# Antibody substitutions against a Desulfonatronum ferredoxin

A phenylalanine on a helix of this Desulfonatronum ferredoxin sits between the heavy chain (HC) and light chain (LC) of an antibody Fv. All structures and binding effects here are computed, not measured.

Target sequence: MTNTKQSTNKADLELDLEHCSGCQACLEMCPEVFGWDDNLDKPVLKESSGPRDQVLQVAAFCPMDCIRVAGWKRDW

Starting Fv: VH: EVQLVESGGGLVQPGGSLRLSCAASGFTLSRDQIHWVRQAPGKGLEWVASIVLDLDFTSYADSVKGRFTISADTSKNTAYLQMNSLRAEDTAVYYCARFGRIYDSSGYYTRNIDYWGQGTLVTVSS VL: DIQMTQSPSSLSASVGDRVTITCRASQSISNLLAWYQQKPGKAPKLLIYSGSTLQSGVPSRFSGSRSGTDFTLTISSLQPEDFATYYCQQTLGLPLTFGQGTKVEIK

Predicted starting complex, target first:
Amino acid sequence: MTNTKQSTNKADLELDLEHCSGCQACLEMCPEVFGWDDNLDKPVLKESSGPRDQVLQVAAFCPMDCIRVAGWKRDW
Amino acid sequence: EVQLVESGGGLVQPGGSLRLSCAASGFTLSRDQIHWVRQAPGKGLEWVASIVLDLDFTSYADSVKGRFTISADTSKNTAYLQMNSLRAEDTAVYYCARFGRIYDSSGYYTRNIDYWGQGTLVTVSS
Amino acid sequence: DIQMTQSPSSLSASVGDRVTITCRASQSISNLLAWYQQKPGKAPKLLIYSGSTLQSGVPSRFSGSRSGTDFTLTISSLQPEDFATYYCQQTLGLPLTFGQGTKVEIK
């Protein structure tokens, strides 16, 4: 899989919430991208992309690694 | 056993440069995060810089932005902090710390700073 | 930036005492708080993460609790090896910020 989002102002993301703790860190840090589902006590995406540095920071500090950033491949 | 070993500290004049190294063993840098945290003599802990290789992400405290550069050489499993235009207020013990995966008995994990090196002293003085 | 206000700055205690250290965050950080122990000339050591989860190898006399943005580290029966400086740290995001520390000394 090739990375086509290099060196841009935006990053695309997806959620993998299987192990999400409900800590709300992503919502606190990036409320323009993340909202909250009160029924599930888990985040939802308001947008499928956001500012690169904010998205990467939120992904880096999710304690359960629930935020996947598209085009981010380290192995292969 | 996870270990982090800092080196490269020393005495330097204001305006000078130093490069600190953080040699990691017992884990692979490419899958974890390294943070530099400093402690001025008799003072508390202050975050300086971070590198997250999985996300090609670096970040700096405002007090060092533009002067310090964090990097890594994955072939040597070593992170670096290049410090330029040093000032007296940069005098501190510099620690590298891992923001790593703390595994439970189920095999899943939670991330936190779990290991620190022993630190290397940087003294910036005329 | 998230400010971590730690109290007291220092305390004196005897072996066997119950010791309580408090850390307050300037905003909600959920349970994303860690406690570290640091002895003179040594690196910090992780005691507790996620507010209340004890790191492997840390004695059970250490415990952590949370009420809103207030976090507490408790040492139920102080031992000679517990005389050290303790720091809290939020792990919500950058910049990573620490409390100013609490020095626990022999009375």

That phenylalanine is Phe61. Antibody residues carry HC or LC and are numbered sequentially along each chain; unprefixed residues belong to the target. Each variant is built on and compared with the parent sequence, the best design so far.

## HC Tyr109→Leu / LC Leu92→His

Q: How does this pair look for binding?

A: Poor; predicted binding deteriorates sharply. In the parent, HC Tyr109 hydrogen-bonds to Asp65, and LC Leu92 rests against Ala25, Glu28 and Met29. Leucine lacks the hydroxyl and histidine is more polar, so either could hurt, but the variant yields no reliable structure to check.

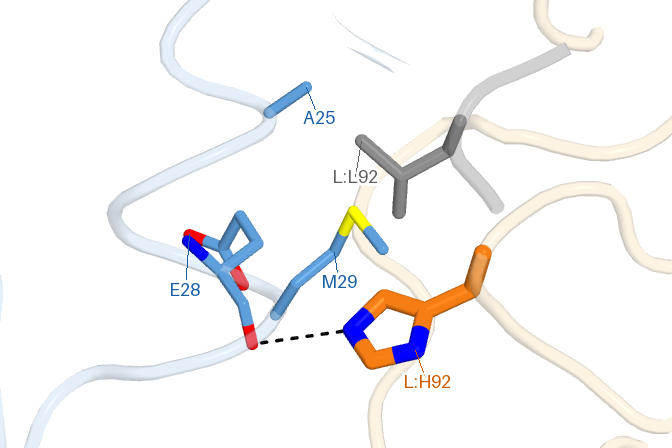
LC Leu92→His beside Ala25, Glu28 and Met29, with the old side chain gray, the new one orange and target residues blue. Dashes in these pictures mark polar contacts in a single prediction; the text goes by what most predictions agree on, which may be fewer bonds.

## HC Phe57→Leu / HC Arg111→Gly

Q: In your view, do these substitutions make the antibody stick better?

A: No, modelled binding is much worse. HC Phe57 covers Leu56 and Gln57, while HC Arg111 lies against Pro63 and forms a salt bridge with Asp65. The new binding geometry is uncertain, but glycine cannot supply that charge.

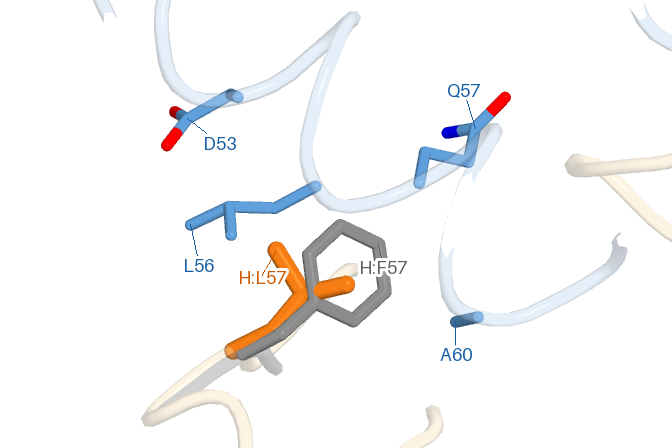
HC Phe57→Leu near Asp53, Leu56, Gln57 and Ala60.

## HC Asp56→Val / HC Phe99→Leu

Q: Would this pair improve the binder?

A: Probably not; it is predicted to be worse. HC Val56 touches Lys73 instead of Trp72. HC Leu99 still meets Phe61, though without an aromatic ring, and LC Leu32 loses Pro63. Neither substitution can be blamed alone.

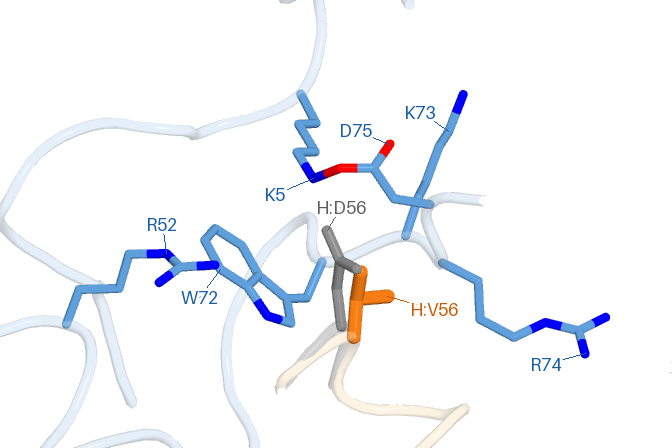
HC Asp56→Val near Arg52, Trp72, Lys73 and Arg74.

## HC His35→Met / HC Asp54→Met / HC Thr110→Phe

Q: What is the likely effect?

A: A predicted loss in binding. HC Met54 reaches Trp72 and Trp76 but gives up the aspartate's salt bridge with Arg74. HC Met35 leaves Phe61, HC Phe110 shifts from Met64 to Pro63, and HC Gln33 loses its hydrogen bond to the Ala60 backbone. The added hydrophobic contact apparently cannot compensate.

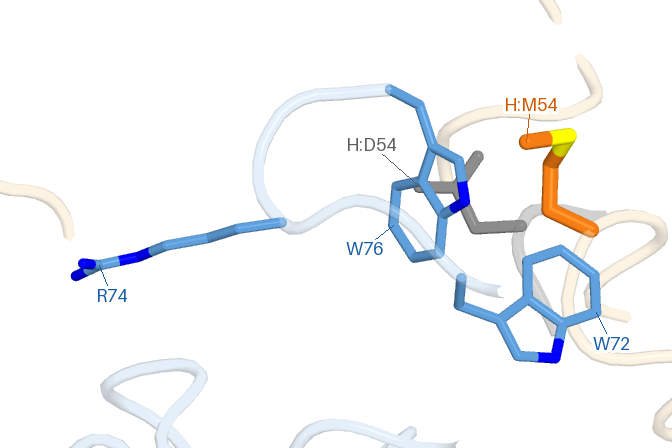
HC Asp54→Met beside Trp72, Arg74 and Trp76.

## HC Arg111→Lys / LC Asn31→Phe

Q: True or false: this pair boosts affinity.

A: True, predicted affinity rises. HC Lys111 keeps the Asp65 salt bridge and adds hydrogen bonds to the backbone of Ala60 and Cys62. LC Phe31 lies against Ser21 and Cys23, where asparagine only grazed Cys23. Either may help, even though HC Asp54 loses its Arg74 salt bridge. This becomes the parent sequence.

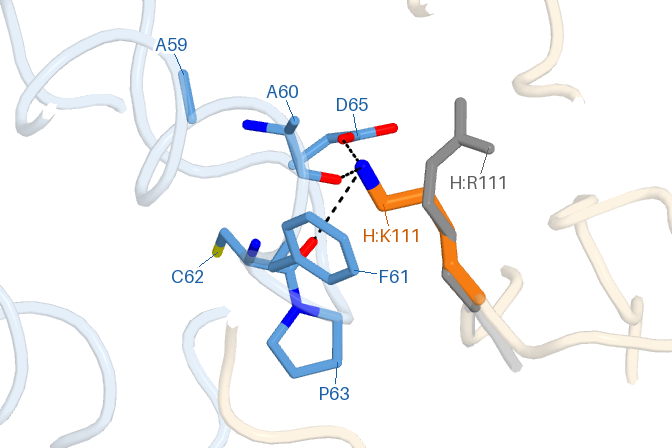
HC Arg111→Lys beside Ala60, Cys62, Pro63 and Asp65.

## HC Asp54→Val / LC Gly93→Gln / LC Leu94→Tyr

Q: Would this variant bind better or worse than its parent?

A: Far worse, by prediction, with no dependable bound structure. HC Asp54 only brushes Trp72, but LC Leu94 sits against Gln57 and Phe61, with LC Gly93 close by. Larger side chains may crowd this helix.

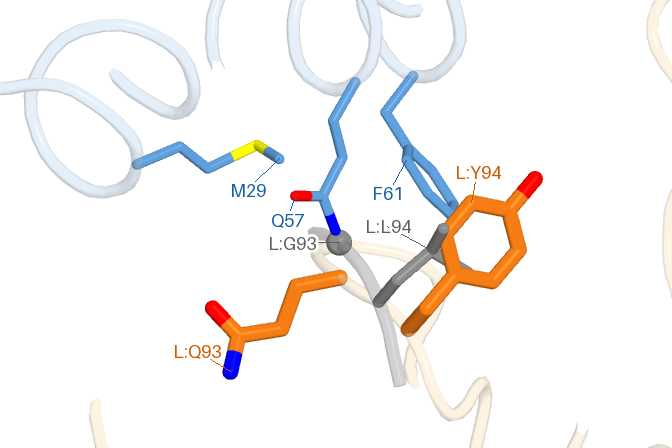
LC Leu94→Tyr and LC Gly93→Gln near Met29, Gln57 and Phe61.

## HC Leu55→Arg / LC Leu92→Gly / LC Leu94→Gly

Q: How does this trio look for binding?

A: Very poor; computed binding falls steeply. HC Leu55 nestles among Leu56, Ala59, Ala60, Val69 and Trp72, a greasy setting ill suited to a charge. The glycines strip away side chains that cover Met29 and Phe61. These explanations are inferences, since the variant cannot be placed with confidence.

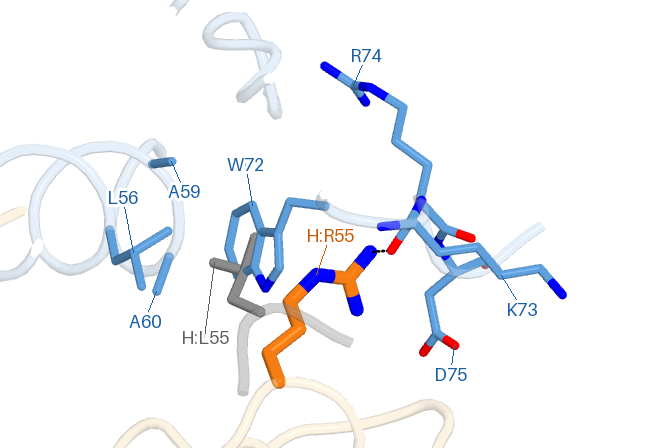
HC Leu55→Arg among Leu56, Ala59, Ala60 and Trp72.

## HC Phe99→Arg / LC Leu96→Ile

Q: Does this pair tighten the antibody's hold?

A: Yes, modelled binding improves. HC Arg99 keeps contact with Phe61 and adds hydrogen bonds to the backbone of Ala60 and Phe61, which neither phenylalanine nor leucine can offer. LC Ile96 also stays on Phe61. The new bonds plausibly outweigh losses elsewhere, including HC His35's contact with Phe61 and a salt bridge from HC Arg101 to Asp65. Both substitutions carry forward.

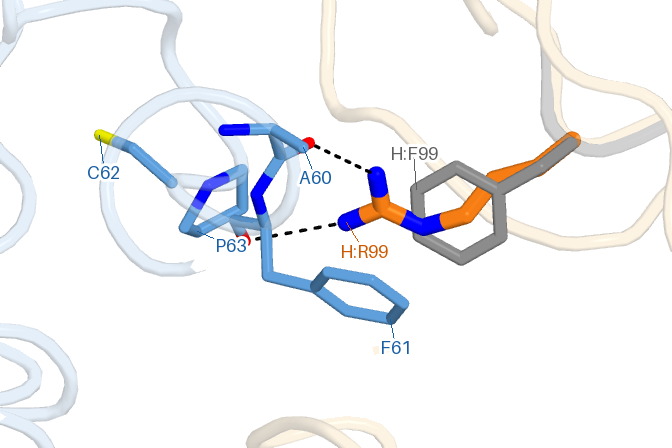
HC Phe99→Arg beside Ala60, Phe61, Cys62 and Pro63.

## LC Leu32→Phe / LC Thr91→Ile / LC Gly93→Ala

Q: Would these substitutions make a better binder?

A: Probably not; the prediction is far worse. LC Phe32 spreads from Cys23 onto Ser21, Pro63 and Met64, LC Ile91 meets Phe61, and LC Ala93 meets Met29. However, LC Phe31 loses Cys23, and LC Leu92 loses Glu28 and Met29. The extra bulk may displace well-placed neighbours.

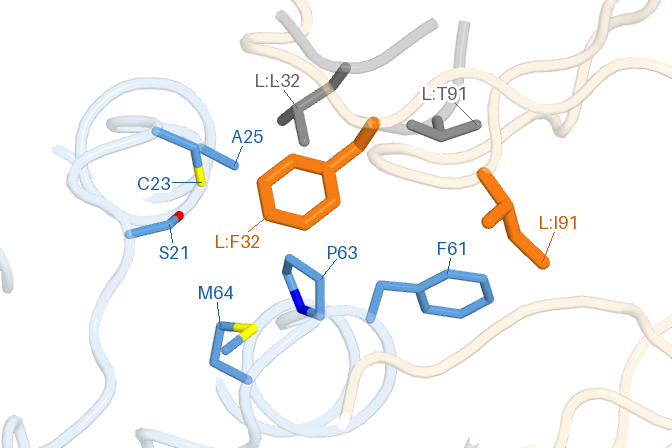
LC Leu32→Phe and LC Thr91→Ile near Ser21, Cys23, Phe61, Pro63 and Met64.

## HC Arg31→Ser / HC Asp54→Tyr / HC Lys111→Arg

Q: What effect should we expect?

A: A predicted gain in binding. HC Tyr54 lies against Trp72 and Trp76, where aspartate made only glancing contacts, and its backbone bonds to that of Lys73. HC Ser31, whose predecessor leaned on Asp75, hydrogen-bonds to it and touches Trp76. HC Arg111 retains the Asp65 salt bridge, while HC Tyr109 gains hydrogen bonds to Arg74 and Trp76. A firmer grip on the target's C-terminal tail probably explains the gain. This is the new parent sequence.

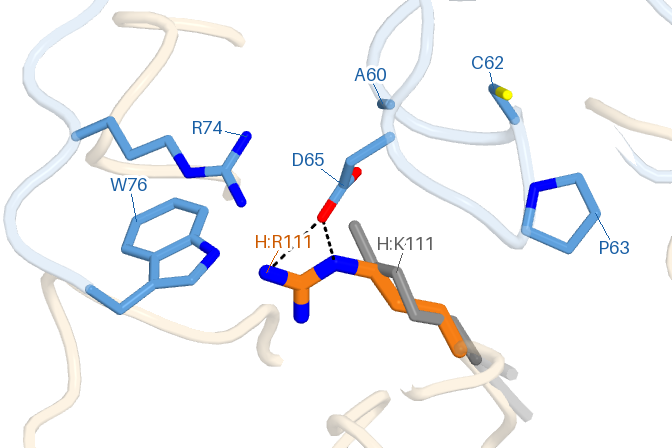
HC Lys111→Arg near Pro63, Asp65, Arg74 and Trp76.

## HC Tyr54→Ser / HC Phe57→Tyr

Q: True or false: these substitutions raise affinity.

A: False; computed affinity drops. HC Ser54 merely skims Trp72 and Lys73, and HC Ser31 and HC Arg101 also lose Trp76. HC Tyr57 keeps the contacts with Leu56 and Gln57, so the missing ring at HC 54 seems the likelier cause.

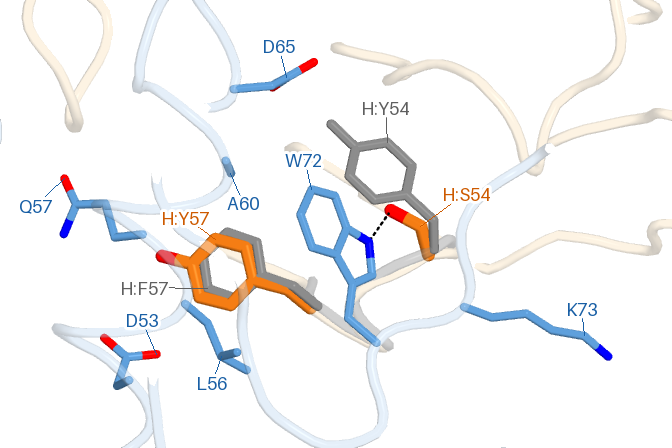
HC Tyr54→Ser and HC Phe57→Tyr near Leu56, Gln57, Trp72 and Lys73.

## HC Tyr54→Asp / HC Phe57→Tyr

Q: Is this variant better or worse than its parent?

A: Worse, in the model. HC Asp54 makes only faint contact with the tail and forms no salt bridge with Arg74. HC Tyr57 again holds its place, but HC Ser31 and HC Arg101 lose Trp76, and HC Leu55 loses Trp72. Negative charge appears no substitute for the ring.

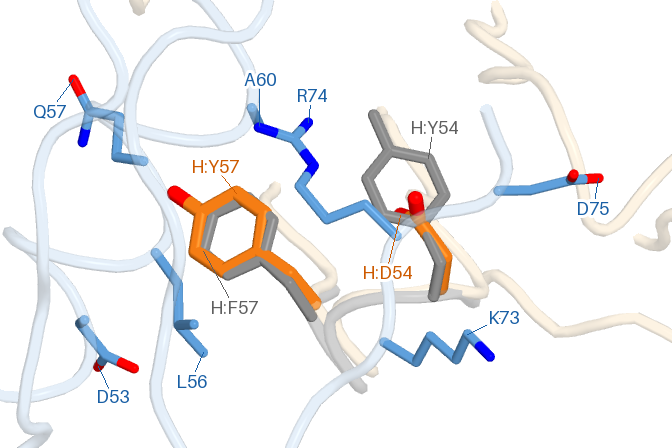
HC Tyr54→Asp and HC Phe57→Tyr near Leu56, Gln57, Lys73 and Arg74.

## HC Tyr54→Asp / HC Thr110→Val

Q: How does binding look with this pair?

A: Poor; it is predicted to deteriorate greatly. HC Asp54 only grazes Trp72, the same neighbours release Trp76, and HC Leu55 loses Val69. HC Val110 still touches Met64, though it lacks threonine's hydroxyl. The contacts do not explain why this drop is so large.

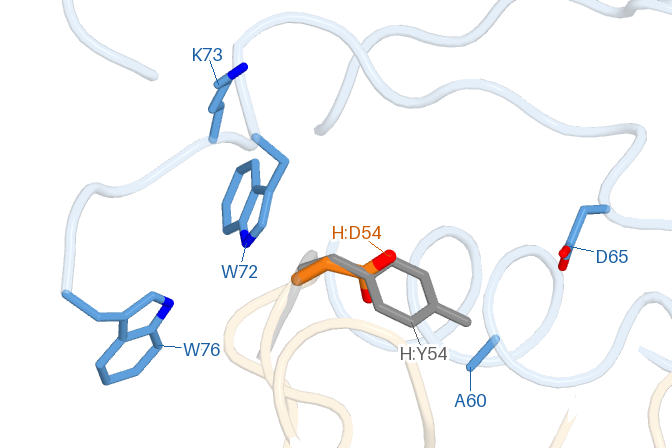
HC Tyr54→Asp near Trp72, Lys73 and Trp76.

## HC His35→Leu / HC Tyr108→Met

Q: Do you expect this pair to stick better?

A: No, modelled binding is much weaker. HC Met108 keeps His19 but loses the tyrosine's packing and hydrogen bond at Met64. HC Leu35 gives up only a faint touch on Phe61, while HC Val52 loses Ala60 and HC Arg111 loses packing against Pro63. The tyrosine may help seat the HC loop, though it is not tested alone.

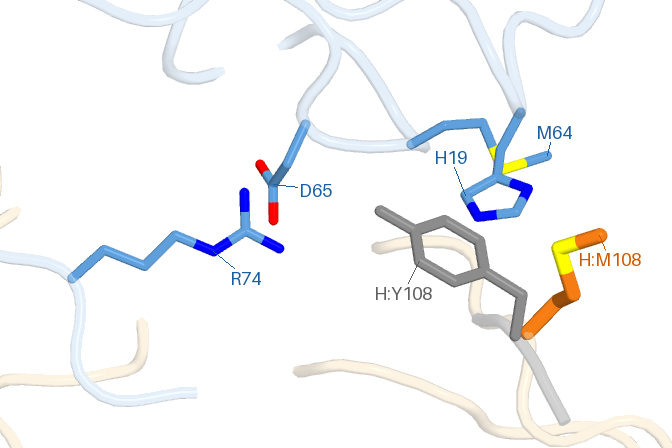
HC Tyr108→Met near His19, Met64, Asp65 and Arg74.

## HC Ser31→Arg / HC Phe57→Tyr / HC Tyr109→Trp

Q: Would this trio improve the binder?

A: Probably not; predicted binding is worse. HC Arg31 keeps Trp76 but loses the hydrogen bond to Asp75, and HC Tyr57 keeps its usual partners. HC Trp109 lies against Met64 and Asp65 without the tyrosine's hydrogen bonds to Asp65, Arg74 and Trp76, and HC Tyr108 loses Met64. The broken polar network probably contributes.

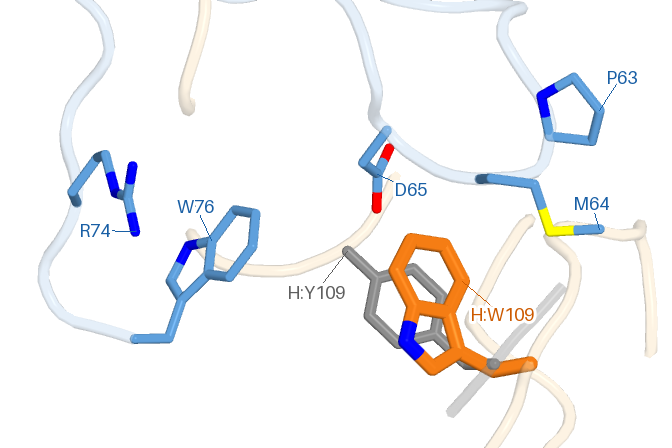
HC Tyr109→Trp near Met64, Asp65, Arg74 and Trp76.

## The overall best design

The best design carries HC Arg31→Ser / HC Asp54→Tyr / HC Phe99→Arg / LC Asn31→Phe / LC Leu96→Ile, with HC 111 back at arginine. Its interface is modelled with confidence, and it is predicted to bind far better than the starting Fv.

Final sequence: VH: EVQLVESGGGLVQPGGSLRLSCAASGFTLSSDQIHWVRQAPGKGLEWVASIVLYLDFTSYADSVKGRFTISADTSKNTAYLQMNSLRAEDTAVYYCARRGRIYDSSGYYTRNIDYWGQGTLVTVSS VL: DIQMTQSPSSLSASVGDRVTITCRASQSISFLLAWYQQKPGKAPKLLIYSGSTLQSGVPSRFSGSRSGTDFTLTISSLQPEDFATYYCQQTLGLPITFGQGTKVEIK

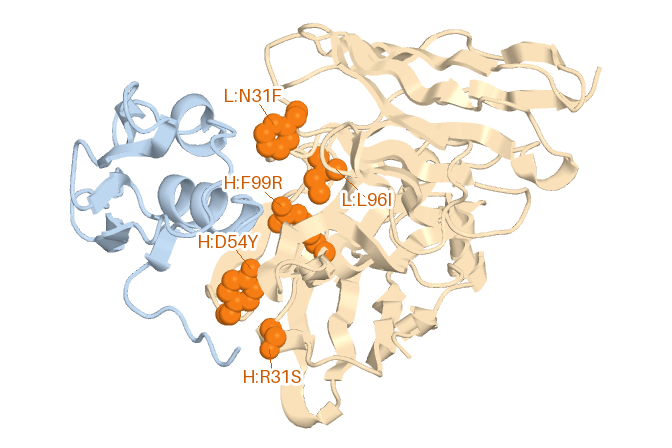
The whole final complex, with the target pale blue, the antibody pale orange and side chains that differ from the start as orange spheres.

## What this target wants

Substitutions come in groups, so individual preferences remain inferences. Around Phe61, the predictions favor aliphatic side chains at LC 94 and LC 96, plus HC Arg99 and HC Gln33 to hydrogen-bond with the target backbone. HC Leu55 and HC Phe57 suit the nonpolar surface around Leu56, while LC Leu92 covers Met29 and LC Phe31 covers Cys23.

Near Met64 and Asp65, they favor tyrosines at HC 108 and HC 109, which both pack and hydrogen-bond, and a positive charge at HC 111. The tail's Trp72 and Trp76 suit an aromatic ring at HC 54, with HC Ser31 bonding to Asp75.

The predictions argue against small side chains at HC 54, charge at HC 55, glycine in place of contacting side chains, and extra bulk at LC 32, 91, 93 and 94.